Biochemist: The target is a plasmid replication protein RepL domain-containing protein from Streptomycetaceae.

Target sequence: MLYSPQPKPYHFTGARHLNLSQELQSQLWRFRLTATARDVLDHLTVTHDEDGTVTVTQTALAAYFGCSQTKVQRALRQLARHHFVWKVRNGRYQLNPLYAYRFSSRKHAALLARLGETTLTTHRIVIPLPGSKDAR

Starting minibinder sequence: DEEKYLVLWAFVYPRGGEPKVLMSFGPYTERELREEGEEIKRRVESLSDEEYEEFAEEYRERSLRRLREAVR

Predicted structure:
Amino acid sequence: MLYSPQPKPYHFTGARHLNLSQELQSQLWRFRLTATARDVLDHLTVTHDEDGTVTVTQTALAAYFGCSQTKVQRALRQLARHHFVWKVRNGRYQLNPLYAYRFSSRKHAALLARLGETTLTTHRIVIPLPGSKDAR
Amino acid sequence: DEEKYLVLWAFVYPRGGEPKVLMSFGPYTERELREEGEEIKRRVESLSDEEYEEFAEEYRERSLRRLREAVR
Repeated sequence: MLYSPQPKPYHFTGARHLNLSQELQSQLWRFRLTATARDVLDHLTVTHDEDGTVTVTQTALAAYFGCSQTKVQRALRQLARHHFVWKVRNGRYQLNPLYAYRFSSRKHAALLARLGETTLTTHRIVIPLPGSKDAR
Repeated sequence: DEEKYLVLWAFVYPRGGEPKVLMSFGPYTERELREEGEEIKRRVESLSDEEYEEFAEEYRERSLRRLREAVR
């Protein structure tokens, strides 16, 4: 907390955000993520910094997962298509804080405010519904 | 075409010099999402701190109920 002398209680900010993540996690299958895409998403979820970003090259991710860089690139492309992640610049990725954030609730709200409504609207995560809805 | 989407969203508003967040789930059309945001803005601006906390909890419960119903 930038100006507070007493830090807010830190914990995995889990109770409130975890509940939203639990609900979203029960629907993740609807996105049909590849195994590599899910591995990358989980990795970013646990390694991001306080800005919600991860500085990592695709080559480093490929080495970490023991797979080709092409698989990592495709995984990141799939995640970006669904707005779980987006590239800030080469080698730096923003995990969508609407999906997950591993620091305090106050820092989470500050990050969402800094990104702003336009950025969050551009990167909405839409849960695919069953094909029973007719989109004409 | 107004298409309904089951969307994970957050409404972020300044309150007392700090950003406050209300997490939300649709289904929404684009118009409904915008209208919800405008309504919440008016409520957030008019509520005391105690009223806001009560509203935020009620909103969270309503939003989770909407998600559960949409995916049943």

Structural biologist: All the structures and binding outcomes we discuss are computed, not measured.

Biochemist: The first candidate is K4W, in a loop of the binder. What does it do?

Structural biologist: The starting design has no reliable placement on the target, so K4 has no contacts to describe. The mutation ranks lower. The tryptophan version cannot be placed either, which leaves the cause open.

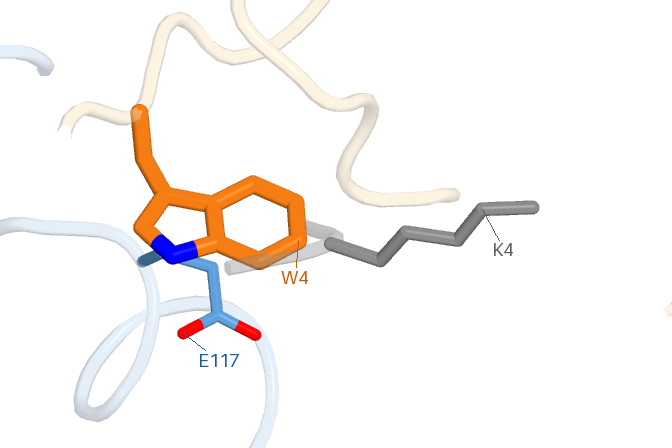
K4W near target E117, with the old binder overlaid on the new pose; the old side chain is gray, the new one orange and target residues blue. These views use one predicted model apiece and draw its polar contacts as dashes; some don't hold up in repeat predictions, and the text doesn't count them.

Biochemist: What about V12P in the binder's first strand, together with V71L in its second helix?

Structural biologist: Neither valine has known partners, and the pair is expected to hurt. The binding mode stays uncertain. Proline removes a backbone hydrogen-bond donor and often disrupts strands, but I cannot separate its effect from the leucine's.

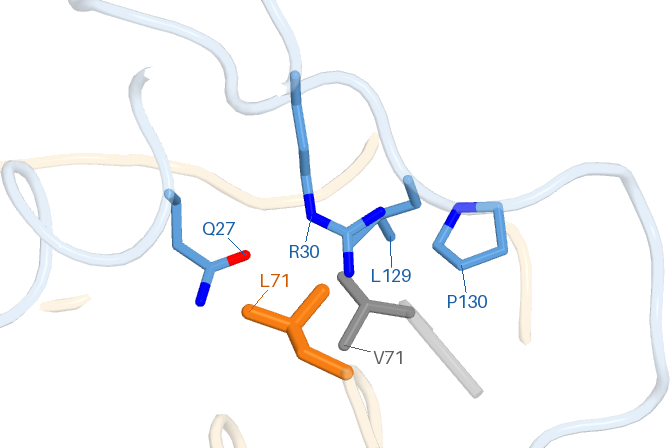
V71L with target Q27, R30, L129 and P130.

Biochemist: And W9H, in the first strand?

Structural biologist: What W9 touches is unclear. Histidine is predicted to be tolerated, ranking about level with the parent, so we keep the starting design. The smaller, more polar ring does not settle where the binder sits.

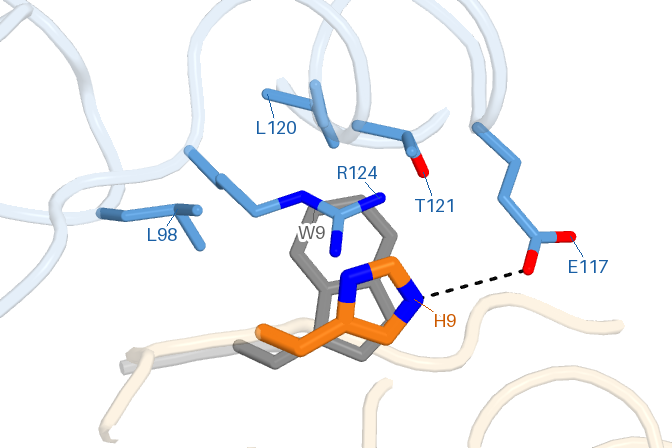
W9H among target L98, E117, L120, T121 and R124.

Biochemist: How does V7W fare on that strand?

Structural biologist: I cannot assign contacts to V7. This candidate ranks lower and still lacks a dependable pose. Valine suits strands well, so losing it may matter, though that is only general chemistry.

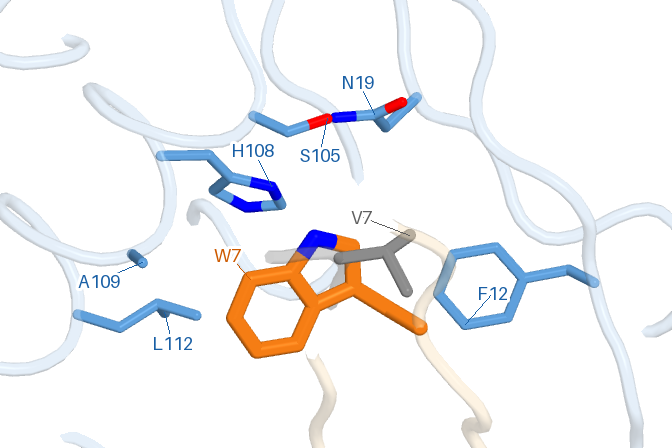
V7W, with the old binder overlaid on the new pose, beside target F12, N19, S105, H108, A109 and L112.

Biochemist: Further along the strand comes A10W. What happens there?

Structural biologist: The alanine's surroundings on the target are unknown too. Tryptophan is predicted to be damaging, and there is no trustworthy complex to show why.

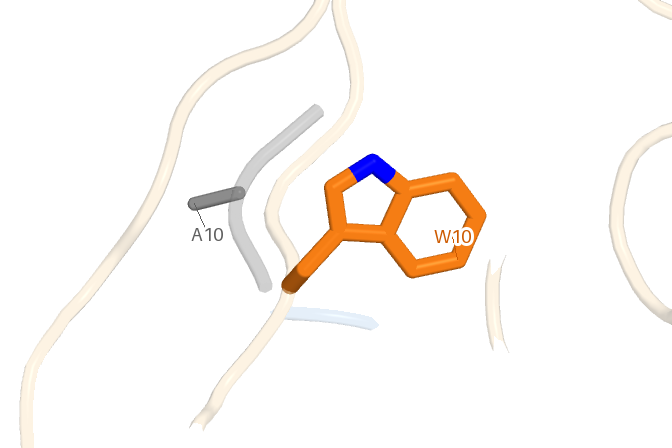
A10W, with the old binder overlaid on the new pose and no target residue near enough to draw.

Biochemist: And A10Y, at the same position?

Structural biologist: Starting from the same unplaced alanine, tyrosine also ranks lower, with the docking still unresolved. Since both large aromatics do poorly, I suspect this position has little room.

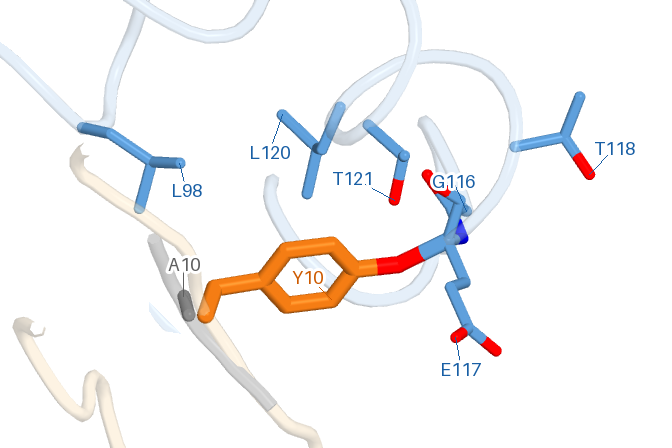
A10Y with target L98, G116, E117, T118, L120 and T121.

Biochemist: The next candidate combines Y5E in the first strand with K41R in the first helix. How does it compare?

Structural biologist: Neither original residue has contacts I can trust. The candidate ranks higher and becomes the parent. It also has a credible pose, in which binder E5 forms a salt bridge with target R124 and rests against target V126, while R41 makes no lasting contact. The charge pair plausibly helps position the strand, but neither mutation is assessed alone.

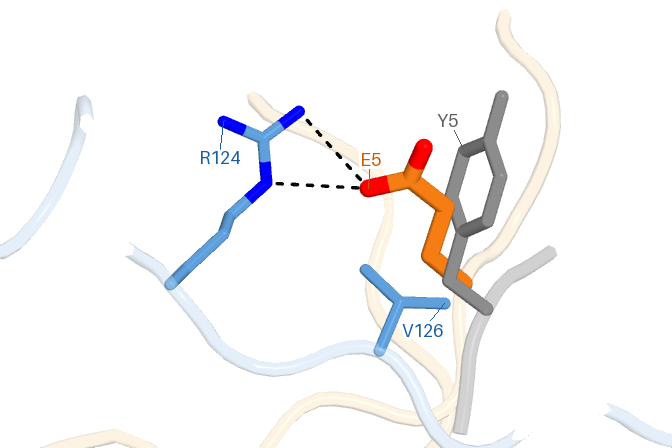
Y5E beside target R124 and V126.

Biochemist: What does M23F do in the second strand?

Structural biologist: In the parent, M23 lies against target L20 and L98. Phenylalanine is expected to help, and it is carried forward. The ring keeps target L20 and meets H108 and L112 in place of L98. A broad, rigid side chain probably fills this largely hydrophobic patch better than flexible methionine.

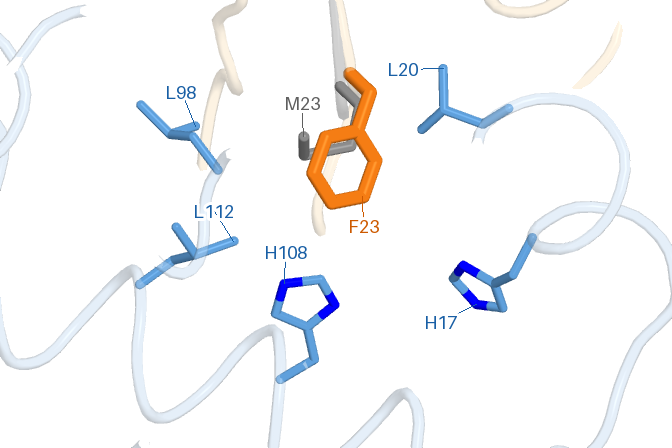
M23F among target H17, L20, L98, H108 and L112.

Biochemist: How about L67E, in the second helix?

Structural biologist: L67 leans on target E23 and Q27. The mutation is predicted to be damaging, so leucine stays. The new glutamate still touches target E23, bringing negative charges together, and repulsion is the likely problem. The binder also loses the salt bridge from its R68 to target E23, the backbone hydrogen bond from its L8 to target I125, and the contact of its F23 with target H108, although its V7 gains target V126.

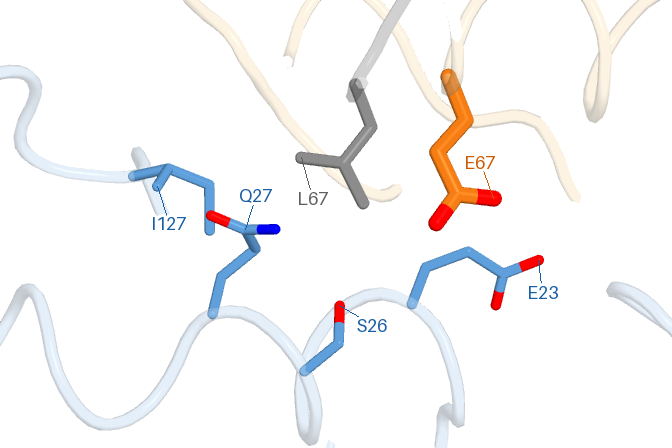
L67E with target E23, S26, Q27 and I127.

Biochemist: Back in the first strand, what comes of W9F?

Structural biologist: W9 now has identifiable partners, target L98, L120, T121 and R124. Phenylalanine ranks higher and joins the parent. It retains only target L120 and T121, so extra contact is not the explanation. A compact nonpolar ring may simply fit more comfortably. Histidine is also compact but more polar, and its neutral result comes from a parent with no settled pose.

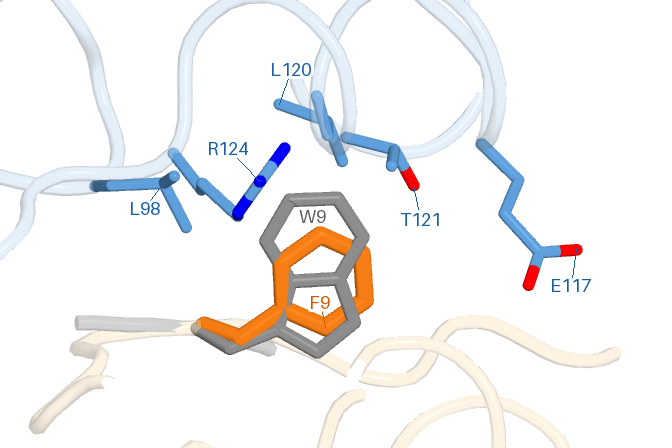
W9F among target L98, E117, L120, T121 and R124.

Biochemist: And R62L with V71L, both in the second helix?

Structural biologist: R62 has no persistent partner on the target. V71 sits against target Q27 and R30, and its backbone hydrogen-bonds to that arginine. This candidate ranks far lower and is dropped. The binder can no longer be placed reliably, so no contacts tell us which mutation is responsible.

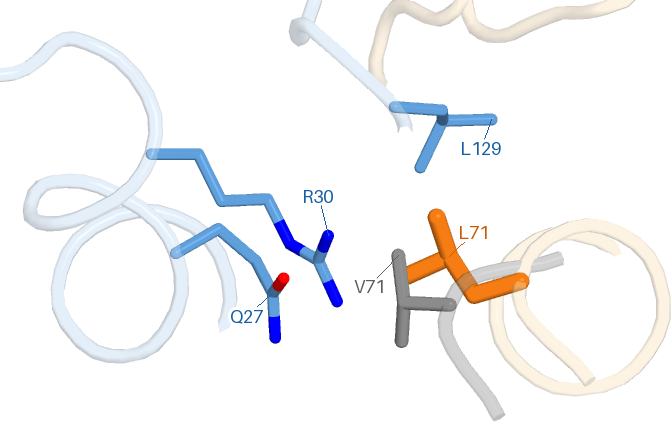
V71L, with the variant overlaid on the parent's pose, near target Q27, R30 and L129.

Biochemist: What does V71L do by itself?

Structural biologist: The valine starts with those same contacts, and replacing it is expected to hurt, though less than the double mutation. Leucine keeps target Q27 but loses both the packing and the hydrogen bond with R30. Binder L8 also stops packing against target I125, while binder V7 and F9 pick up target V126 and E117, respectively. The shorter valine seems a better fit beside target R30, and it stays.

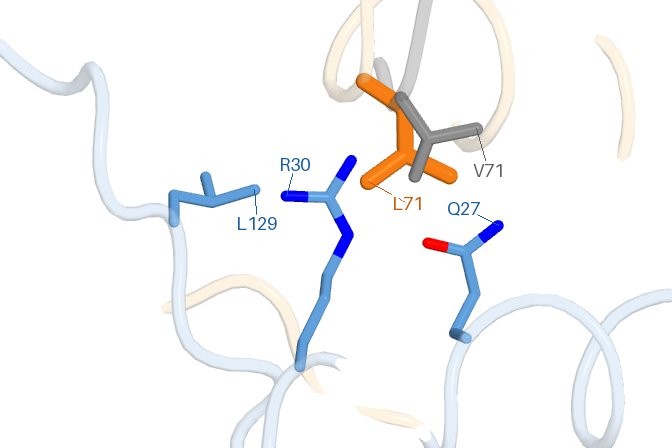
V71L beside target Q27, R30 and L129.

Biochemist: How does E30L, in the first helix, turn out?

Structural biologist: E30 makes no regular contact with the target. Leucine is predicted to be advantageous, and this candidate is the new parent. L30 settles against target R124, the partner of binder E5. Arginine has a nonpolar stretch beneath its charged tip, and leucine may be making use of that surface.

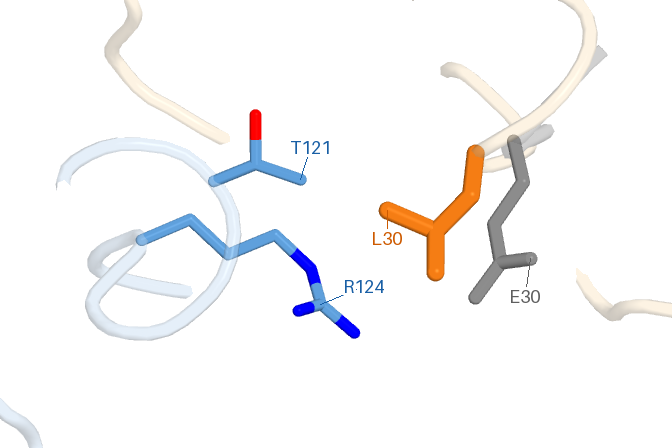
E30L with target T121 and R124.

Biochemist: A turn along that helix is L33I. What is the prediction?

Structural biologist: L33 does not consistently touch the target. Isoleucine is predicted to be very damaging, and leucine is retained. The variant has no dependable pose, so contacts cannot explain the drop. Branching next to the backbone is less favorable in a helix and might disturb the binder's own packing.

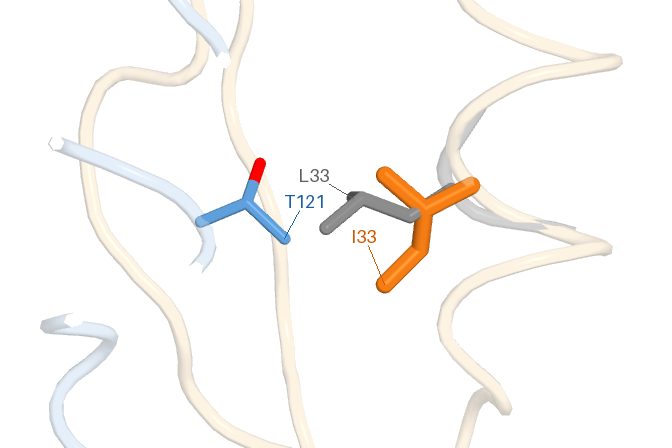
L33I, with the variant overlaid on the parent's pose, near target T121.

Biochemist: What about E3P, in the loop near the binder's N-terminus?

Structural biologist: E3 has no stable target partner. The candidate ranks lower, so the parent stands. Proline has no such partner either, and the interface offers no explanation.

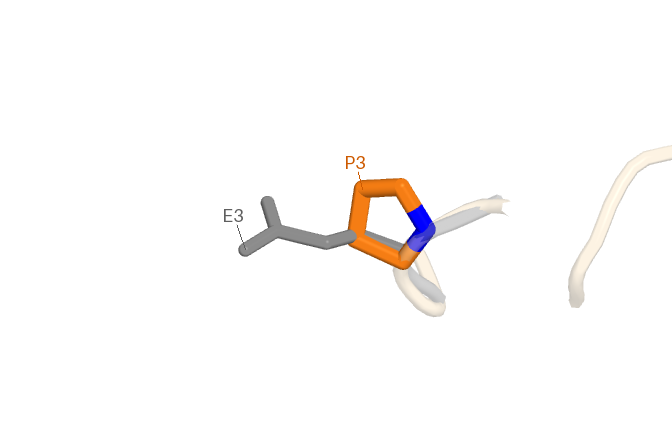
E3P, with no target residue close enough to show.

Biochemist: And G37I, in the first helix?

Structural biologist: The glycine makes no sustained target contact. The mutation is expected to hurt and is not kept. Isoleucine reaches target E117, but binder L30 loses target R124. Nonpolar bulk beside a carboxylate may be a poor exchange for that packing.

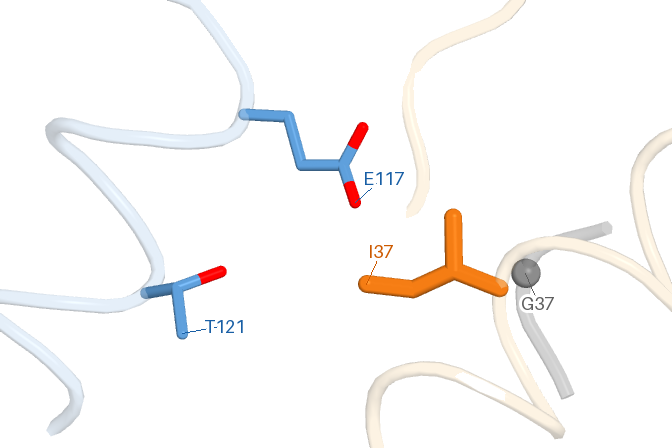
G37I beside target E117 and T121.

Biochemist: How do V21A in the second strand and E57R in the second helix do together?

Structural biologist: V21 touches target A109 and L112, whereas E57 has no regular partner there. Together the mutations rank higher, and both enter the parent. A21 keeps only target A109, and R57 does not steadily engage the target. Meanwhile binder F9 gains target R124, and binder L8 loses target L98. The smaller side chain might let the sheet settle differently, or the charge reversal might act within the binder; the credit cannot be divided.

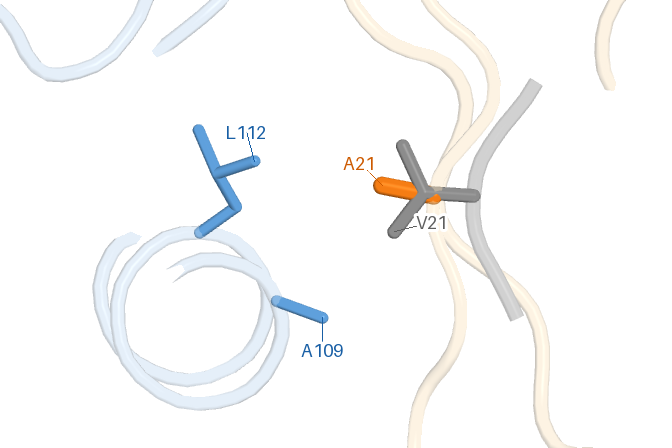
V21A with target A109 and L112.

Biochemist: What does G37I do in this parent?

Structural biologist: G37 again begins without a steady contact, and isoleucine again ranks lower. It touches target E117 as before, but now the binder shifts and its F9 loses target R124. Both results suggest that bulk here disturbs packing around that arginine, so glycine remains.

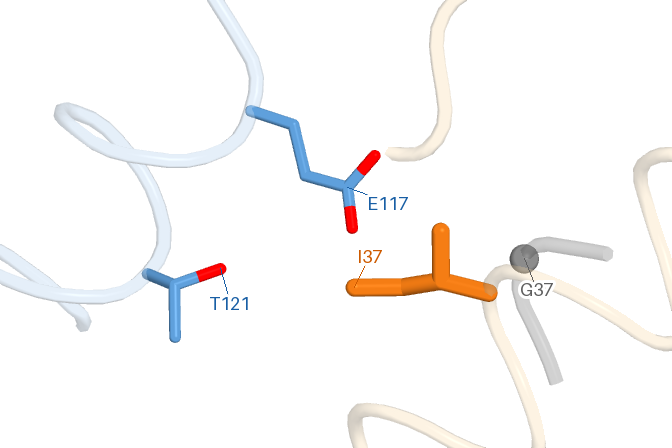
G37I in the updated parent, near target E117 and T121.

Biochemist: And V12P on its own, in the first strand?

Structural biologist: V12 rests on target L112 and A113. Proline is predicted to be damaging, so valine is kept. Proline holds those contacts and adds target E117 and L120. Binder L8 and F9 gain target L98 and E117, respectively, while binder P19 loses target A113. The wider contact does not account for the result; more likely, proline strains the strand or interrupts its hydrogen bonding.

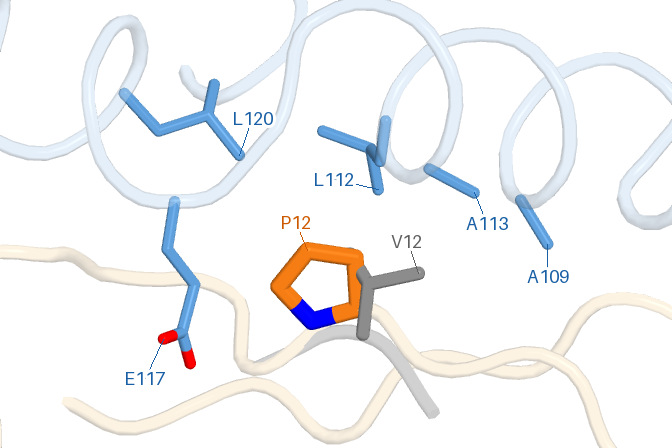
V12P among target A109, L112, A113, E117 and L120.

Biochemist: Which design comes out best overall?

Structural biologist: It is the one carrying Y5E, W9F, V21A, M23F, E30L, K41R and E57R. It ranks far higher than the start, and its interface is predicted with confidence.

Final sequence: DEEKELVLFAFVYPRGGEPKALFSFGPYTLRELREEGEEIRRRVESLSDEEYEEFAREYRERSLRRLREAVR

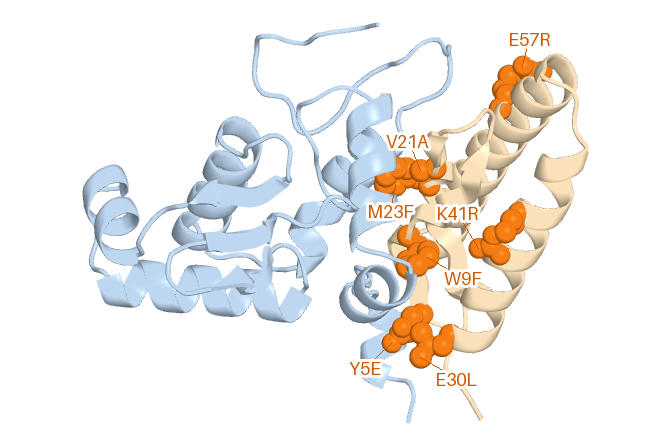
The whole final complex, with the target pale blue, the binder pale orange and side chains that differ from the start as orange spheres.

Biochemist: So what does this target want from a binder?

Structural biologist: The predictions favor a first strand that pairs with the target's backbone, with binder L6 and L8 hydrogen-bonding to target I127 and I125, respectively. Nearby, target R124 takes a salt bridge from binder E5 and nonpolar packing from binder V7, F9 and L30. Phenylalanine is preferred to tryptophan at position 9, and leucine to glutamate at 30.

They also favor aromatics over the target's leucine-rich surface. In the final design, binder F23 covers target L20, L98, H108 and L112, and binder F25 meets target L20, L24 and I127. Compact side chains, the binder's A10, V12, P19 and A21, line the target helix from A109 to A113, and binder E18 pairs with target R106. On the binder's second helix, L64 and L67 lie against target E23 while R68 supplies the opposite charge, and V71 fits beside target Q27 and R30.

On the binder, the predictions argue against glutamate at 67, leucine at 71, isoleucine at 33 or 37, and proline at 3 or 12. Tryptophan at 4 or 7 and large aromatics at 10 are also disfavored, though only assessed in the starting design. An added contact is not enough by itself: the favored side chains appear to suit both the target's surface and the binder's own fold.